Designing a nanobody against an anti-sigma factor antagonist

The exposed edge of a beta strand poses two chemical problems at once. A binder must offer hydrogen-bond partners to the backbone while fitting its side chains among the aromatic, nonpolar and charged groups nearby. Here the strand lies beside a helix in an anti-sigma factor antagonist from Muribaculaceae, and the binder is a nanobody. Every structure and outcome below comes from computation rather than experiment.

Target sequence: MNVYLTQTGNHFDVAVSGNVDTQTAPEFINAVEPLRVLKNGSICIDCQRMEYISSTGLRAFVILLKTAKANNTTLIIKNLVPTVKELFDITGFSHIFSIE

Starting nanobody: DVQLVESGGGLVQPGGSLRLSCAASGRPLSTYFTGWFRQAPGKAREFVVAIDTGGGTYDAVSLEGRFTISRDNAKNTVYLQINSLRPEDTAVYYCASKRPGSVIIVNSPDEYDYWGQGTLVTVSS

Predicted structure:
Amino acid sequence: MNVYLTQTGNHFDVAVSGNVDTQTAPEFINAVEPLRVLKNGSICIDCQRMEYISSTGLRAFVILLKTAKANNTTLIIKNLVPTVKELFDITGFSHIFSIE
Amino acid sequence: DVQLVESGGGLVQPGGSLRLSCAASGRPLSTYFTGWFRQAPGKAREFVVAIDTGGGTYDAVSLEGRFTISRDNAKNTVYLQINSLRPEDTAVYYCASKRPGSVIIVNSPDEYDYWGQGTLVTVSS
Repeated sequence: MNVYLTQTGNHFDVAVSGNVDTQTAPEFINAVEPLRVLKNGSICIDCQRMEYISSTGLRAFVILLKTAKANNTTLIIKNLVPTVKELFDITGFSHIFSIE
Repeated sequence: DVQLVESGGGLVQPGGSLRLSCAASGRPLSTYFTGWFRQAPGKAREFVVAIDTGGGTYDAVSLEGRFTISRDNAKNTVYLQINSLRPEDTAVYYCASKRPGSVIIVNSPDEYDYWGQGTLVTVSS
């Protein structure tokens, strides 16, 4: 699992690759620490290379969303692969996240 | 550890194209995050483009797609294709790589562990 951040002012583009599961979720949480402190900014997470996400991984995304909202920071998720998009749909997270 | 050697710089006219090479020795670049930076005289080192281990690419928004990175694993070489060259593209171009890891701030020079010596690109007026 890899997380690549590109910062432009108060905006972060994030690319996530591999699996976000019970074993990698702590790594993901550490990787997105700069995003958790971002105030009045914007975040775009590109998931086109994220092949799998577990319930633990989904919880990490929810924590990031809650933190972003608390900091007046927007968060957009894009390019979910079909199998992951289905997980977001089934779990109801498609209603919580801005997904493109 | 990896050693990086850039080549392909030179004098070009505005509107022209140039391809830079970054040849690596020691370790396969396919397992490293590799990027191109540039430094004009008197300015800070500026992010241009990067390629991840899976072939994903990341480019500086301000450069509007004129710079394309690619990797040839068989030659252990990363390339920078520069199109529609302008005088402001005149700089020393550096290849840099980061050891395998889960996190990188792609456009931060401080994130990169290994650097080449640079190759000069001069765009005449």

Numbering is sequential along each chain, with no antibody scheme, and residues are the binder's unless assigned to the target. In the starting design, which is the first baseline, CDR3 pairs its backbone with target V3 and L5 through S102, I104 and V106. F33 in CDR1 and D52 and Y58 in CDR2 gather around target Y4.

Does binding survive D52->Y with G101->T intact? No, it is predicted to weaken. D52 lies against target Y4 and forms a salt bridge with target R49, while G101 in CDR3 only grazes target N2. The mutant cannot be placed reliably on the target. Losing the charge pair is a plausible cause, but the two changes are not separated.

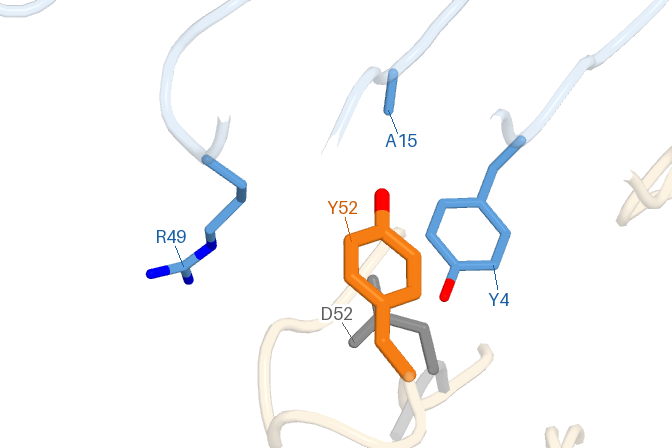
D52->Y near target Y4, A15 and R49, with the old side chain gray, the new one orange and target residues blue. Here and below, any dashes link polar atoms that lie close in one sampled model; some don't hold up in repeat predictions, and the text doesn't count them.

Should I prioritize S102->Y when choosing which binders to make? Yes, predicted binding rises greatly. Serine hydrogen-bonds to target E27 on the helix. Tyrosine gives up that bond but rests against both E27 and A31 of the target, keeping the backbone bond to target V3. G101 also gains a backbone hydrogen bond to target N2. The ring probably covers helix surface that serine cannot reach. This mutant becomes the baseline.

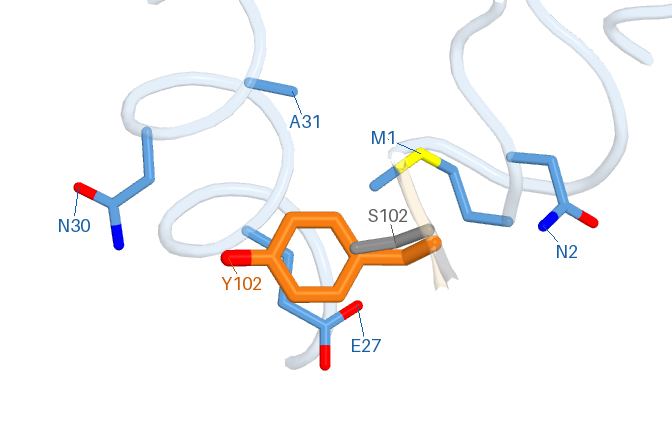
S102->Y with target M1, N2, E27, N30 and A31.

Should I expect D52->W to leave binding intact, or change it? Expect a change, much for the worse. No dependable bound arrangement emerges. Tryptophan cannot replace aspartate's salt bridge to target R49, and its bulk may fit poorly beside target Y4.

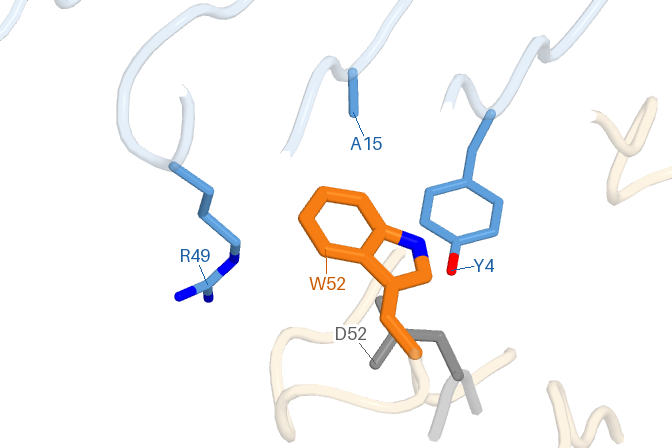
D52->W with target Y4, A15 and R49.

What is the effect of Y102->L with V106->Q on affinity? Predicted affinity falls sharply, and the binding geometry becomes uncertain. Leucine removes the ring lying on target E27 and A31, while glutamine puts a polar amide where valine meets target Y4 and L5. Either change could be responsible.

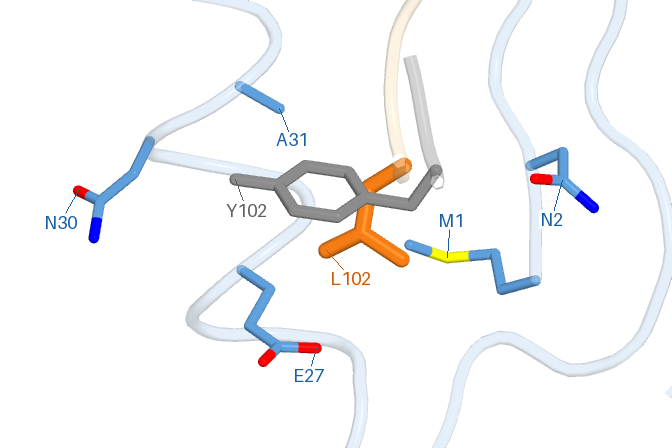
Y102->L with target M1, N2, E27, N30 and A31.

Does G56->E confer improved recognition of the target? No, modelled recognition is far worse. This CDR2 glycine hardly reaches target R49. Glutamate lies against that arginine without forming a salt bridge, and G101 loses its backbone bond to target N2. Neighbouring opposite charges need not pair, though these contacts do not explain so large a drop.

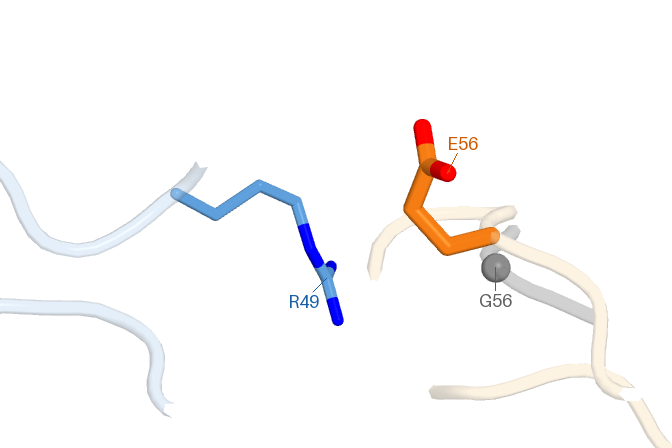
G56->E with target R49.

Would Y102->Q with V106->P be a step backward for this binder? Yes, predicted binding worsens greatly, with no trustworthy placement on the target. Glutamine lacks the aromatic face that meets the target helix. Proline has no backbone NH and suits strands poorly, so it may disrupt the pairing of position 106 with target L5.

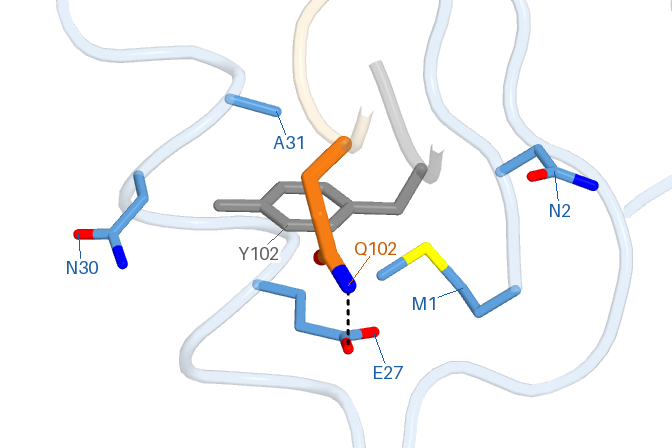
Y102->Q with target M1, N2, E27, N30 and A31.

Does binding survive Y102->Q with I104->V intact? No, it is computed to weaken severely, and the complex is again poorly defined. I104 bonds to the backbones of target V3 and L5 and leans on target Y4, and valine shortens it by only one carbon. Suspicion falls on losing Y102, although every mutant that replaces it carries a second change.

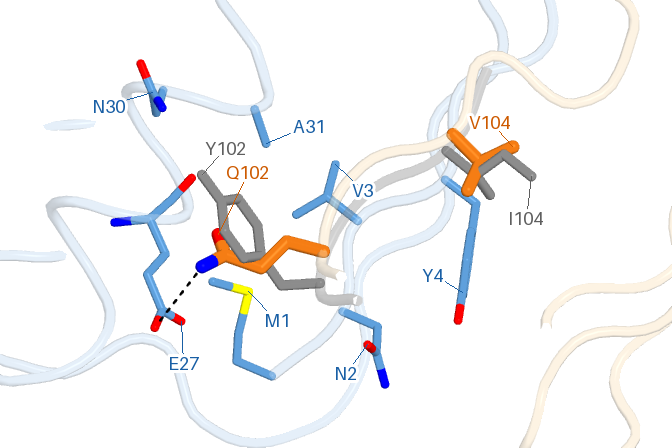
Y102->Q and I104->V with target residues including V3, Y4, E27 and A31.

Should I prioritize I105->F with N107->W? No, predicted binding falls steeply. In CDR3, I105 sits against target L5, while N107 touches target T6 and hydrogen-bonds to the backbone of target Q7. Two large rings may crowd this stretch of strand, but the mutant's placement is too uncertain to show it.

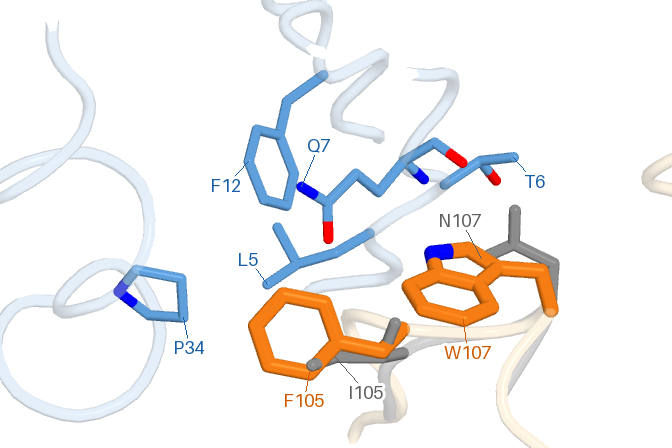
I105->F and N107->W, laid onto the baseline's pose, with target L5, T6, Q7, F12 and P34.

Should I expect D52->I to leave binding intact, or change it? Expect it to become much weaker. Isoleucine might offer target Y4 a nonpolar surface, but it has no charge for target R49, and no convincing complex forms. With both aromatic and aliphatic replacements faring poorly, the small carboxylate appears to matter.

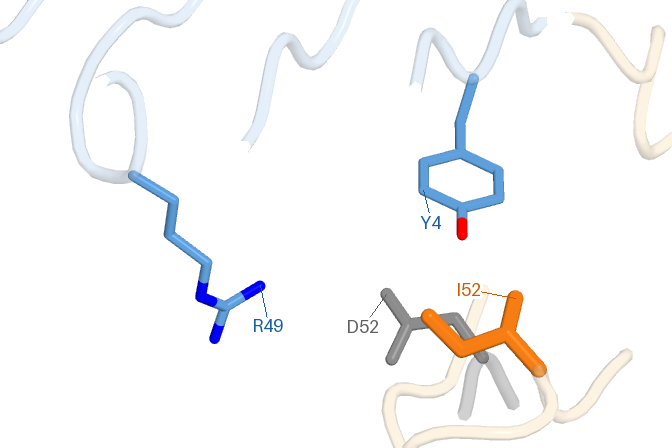
D52->I with target Y4 and R49.

What does G54->Y do to affinity? Computed affinity decreases. This CDR2 glycine only skims target R49, and tyrosine merely brushes target N2 and R49, so the ring finds little to cover. V103 gains contact with target L5, and the contacts leave the decline unexplained.

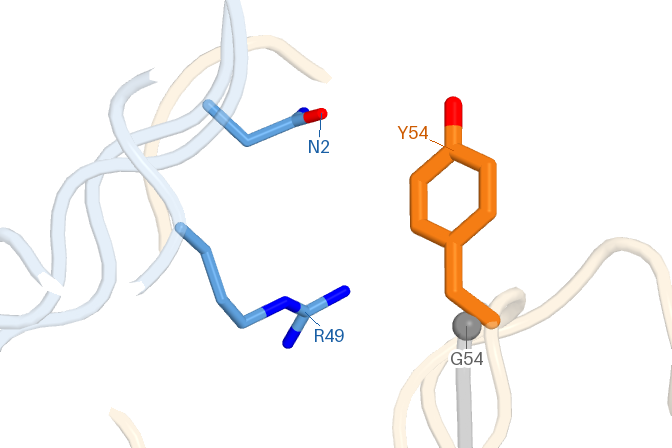
G54->Y with target N2 and R49.

Does G56->Y confer improved recognition of the target? Yes, predicted recognition improves. Tyrosine settles against target R49, which glycine scarcely meets. Aromatic rings pair well with arginine's flat, positive end, which may explain why tyrosine helps where glutamate, touching the same residue, does not. The baseline now carries S102->Y and G56->Y.

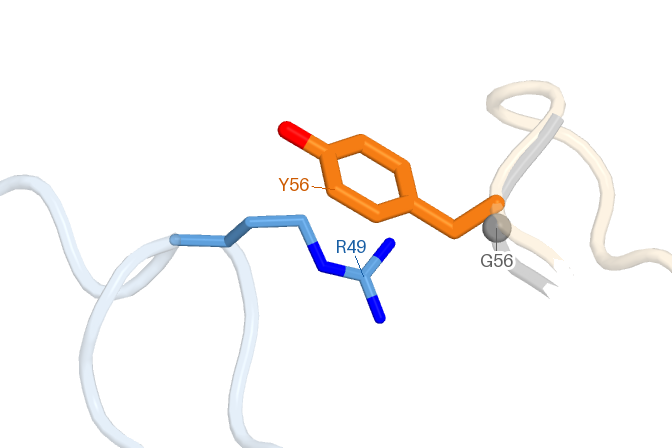
G56->Y with target R49.

Would F33->P with G101->S be a step backward? No, it is a predicted step forward. Proline gives up phenylalanine's contact with target Y4, and serine loses glycine's backbone bond to target N2, barely reaching that residue. V106 also stops packing against target L5, but T53 gains a hydrogen bond to target Y4. The loops may settle more favorably around that tyrosine, though neither change can be credited alone. Both join the baseline.

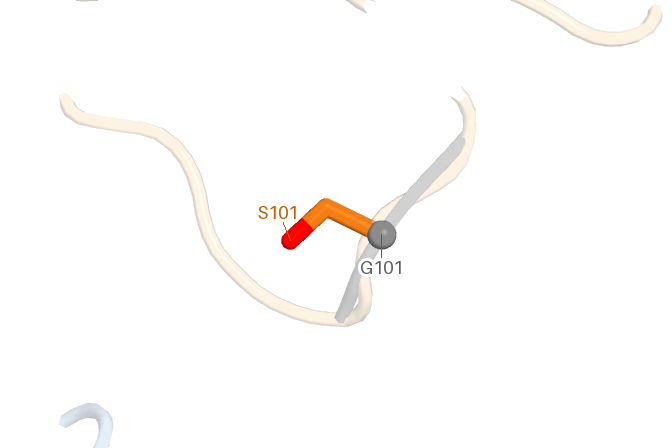
G101->S, with no target residue close enough to be drawn.

Does binding survive I104->F intact? No, modelled binding weakens. Phenylalanine keeps the backbone bonds to target V3 and L5 and the contact with target Y4. Elsewhere, P33 now touches target Y4 and S101 gains a backbone hydrogen bond to it, but the hydrogen bonds from T53 to target Y4 and from Y102 to target N30 disappear. The larger side chain may nudge its neighbours out of better positions.

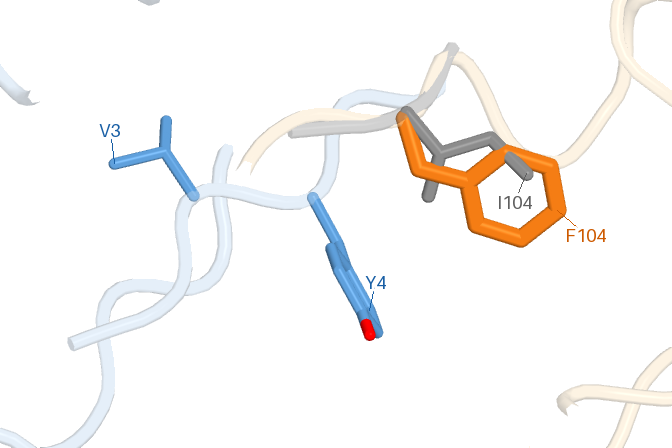
I104->F with target V3 and Y4.

Should I prioritize Y56->R? There is no particular reason to, as predicted binding is about the same. Arginine keeps the contact with target R49, reaches target A15 and forms a salt bridge with target D46. However, it brings positive charge close to target R49, and Y58 loses its hydrogen bond to that residue. Gains and costs seem to cancel, and the baseline keeps Y56.

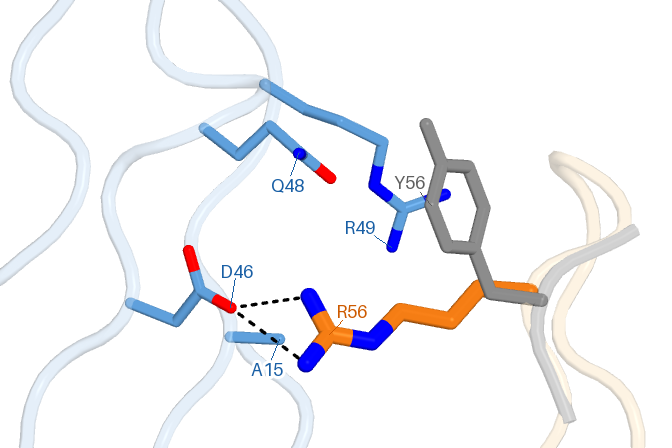
Y56->R with target A15, D46, Q48 and R49.

Should I expect Y58->K to leave binding intact, or change it? Expect a large change for the worse. Tyrosine lies against target Y4 and hydrogen-bonds to target R49, whereas lysine touches target T6 and forms a salt bridge with target D13. P33 and Y56 gain contacts with target Y4 and A15, respectively, but D52 loses its salt bridge and T53 its hydrogen bond. The new charge pair apparently cannot repay the disruption around target Y4 and R49.

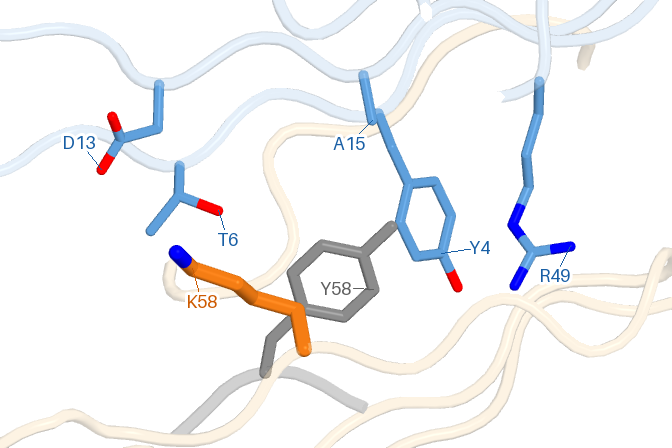
Y58->K with target Y4, T6, D13, A15 and R49.

How does D52->N with N107->D affect affinity? Predicted affinity drops greatly, leaving no reliable bound structure. Both changes preserve shape while altering charge. Position 52 loses the charge that pairs with target R49, and position 107 loses an amide that may donate the hydrogen bond to the backbone of target Q7. Either could account for the result.

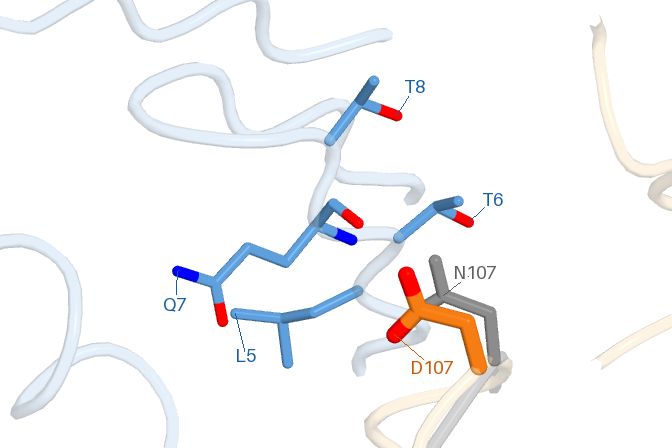
N107->D, laid onto the baseline's pose, with target L5, T6, Q7 and T8.

The best design carries F33->P, G56->Y, G101->S and S102->Y. It is predicted to bind far better than the starting nanobody, and its interface is modelled with confidence.

Final sequence: DVQLVESGGGLVQPGGSLRLSCAASGRPLSTYPTGWFRQAPGKAREFVVAIDTGGYTYDAVSLEGRFTISRDNAKNTVYLQINSLRPEDTAVYYCASKRPSYVIIVNSPDEYDYWGQGTLVTVSS

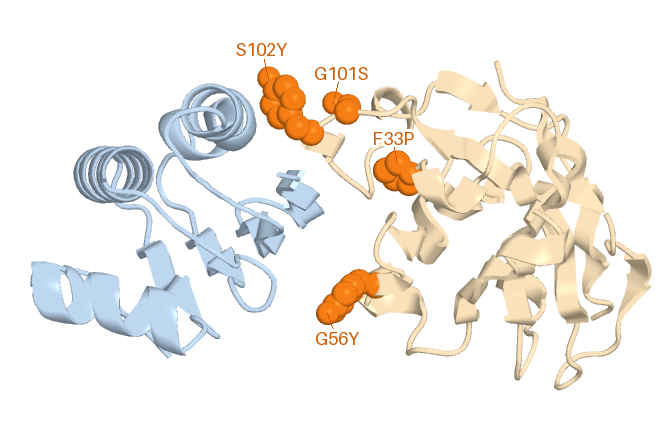
The final complex, with the target pale blue, the binder pale orange and the side chains that differ from the start as orange spheres.

The predictions favor a binder whose CDR3 pairs with target V3 and L5 through the backbones of positions 102, 104 and 106. They favor tyrosine at 102, covering target E27 and A31 and bonding to target N30, with V103 alongside. Along the strand, they support keeping branched nonpolar side chains at 104 to 106 and asparagine at 107, although only 104 is tested alone.

Around target Y4 and R49, the predictions favor aspartate at 52, a hydrogen-bonding threonine at 53 and tyrosines at 56 and 58, with arginine a comparable option at 56. P33 and S101 are supported only as a pair. The changes to avoid are those that remove the charge at 52, put glutamate at 56, add a ring at 54 or 104, or trade Y58 for a salt bridge elsewhere.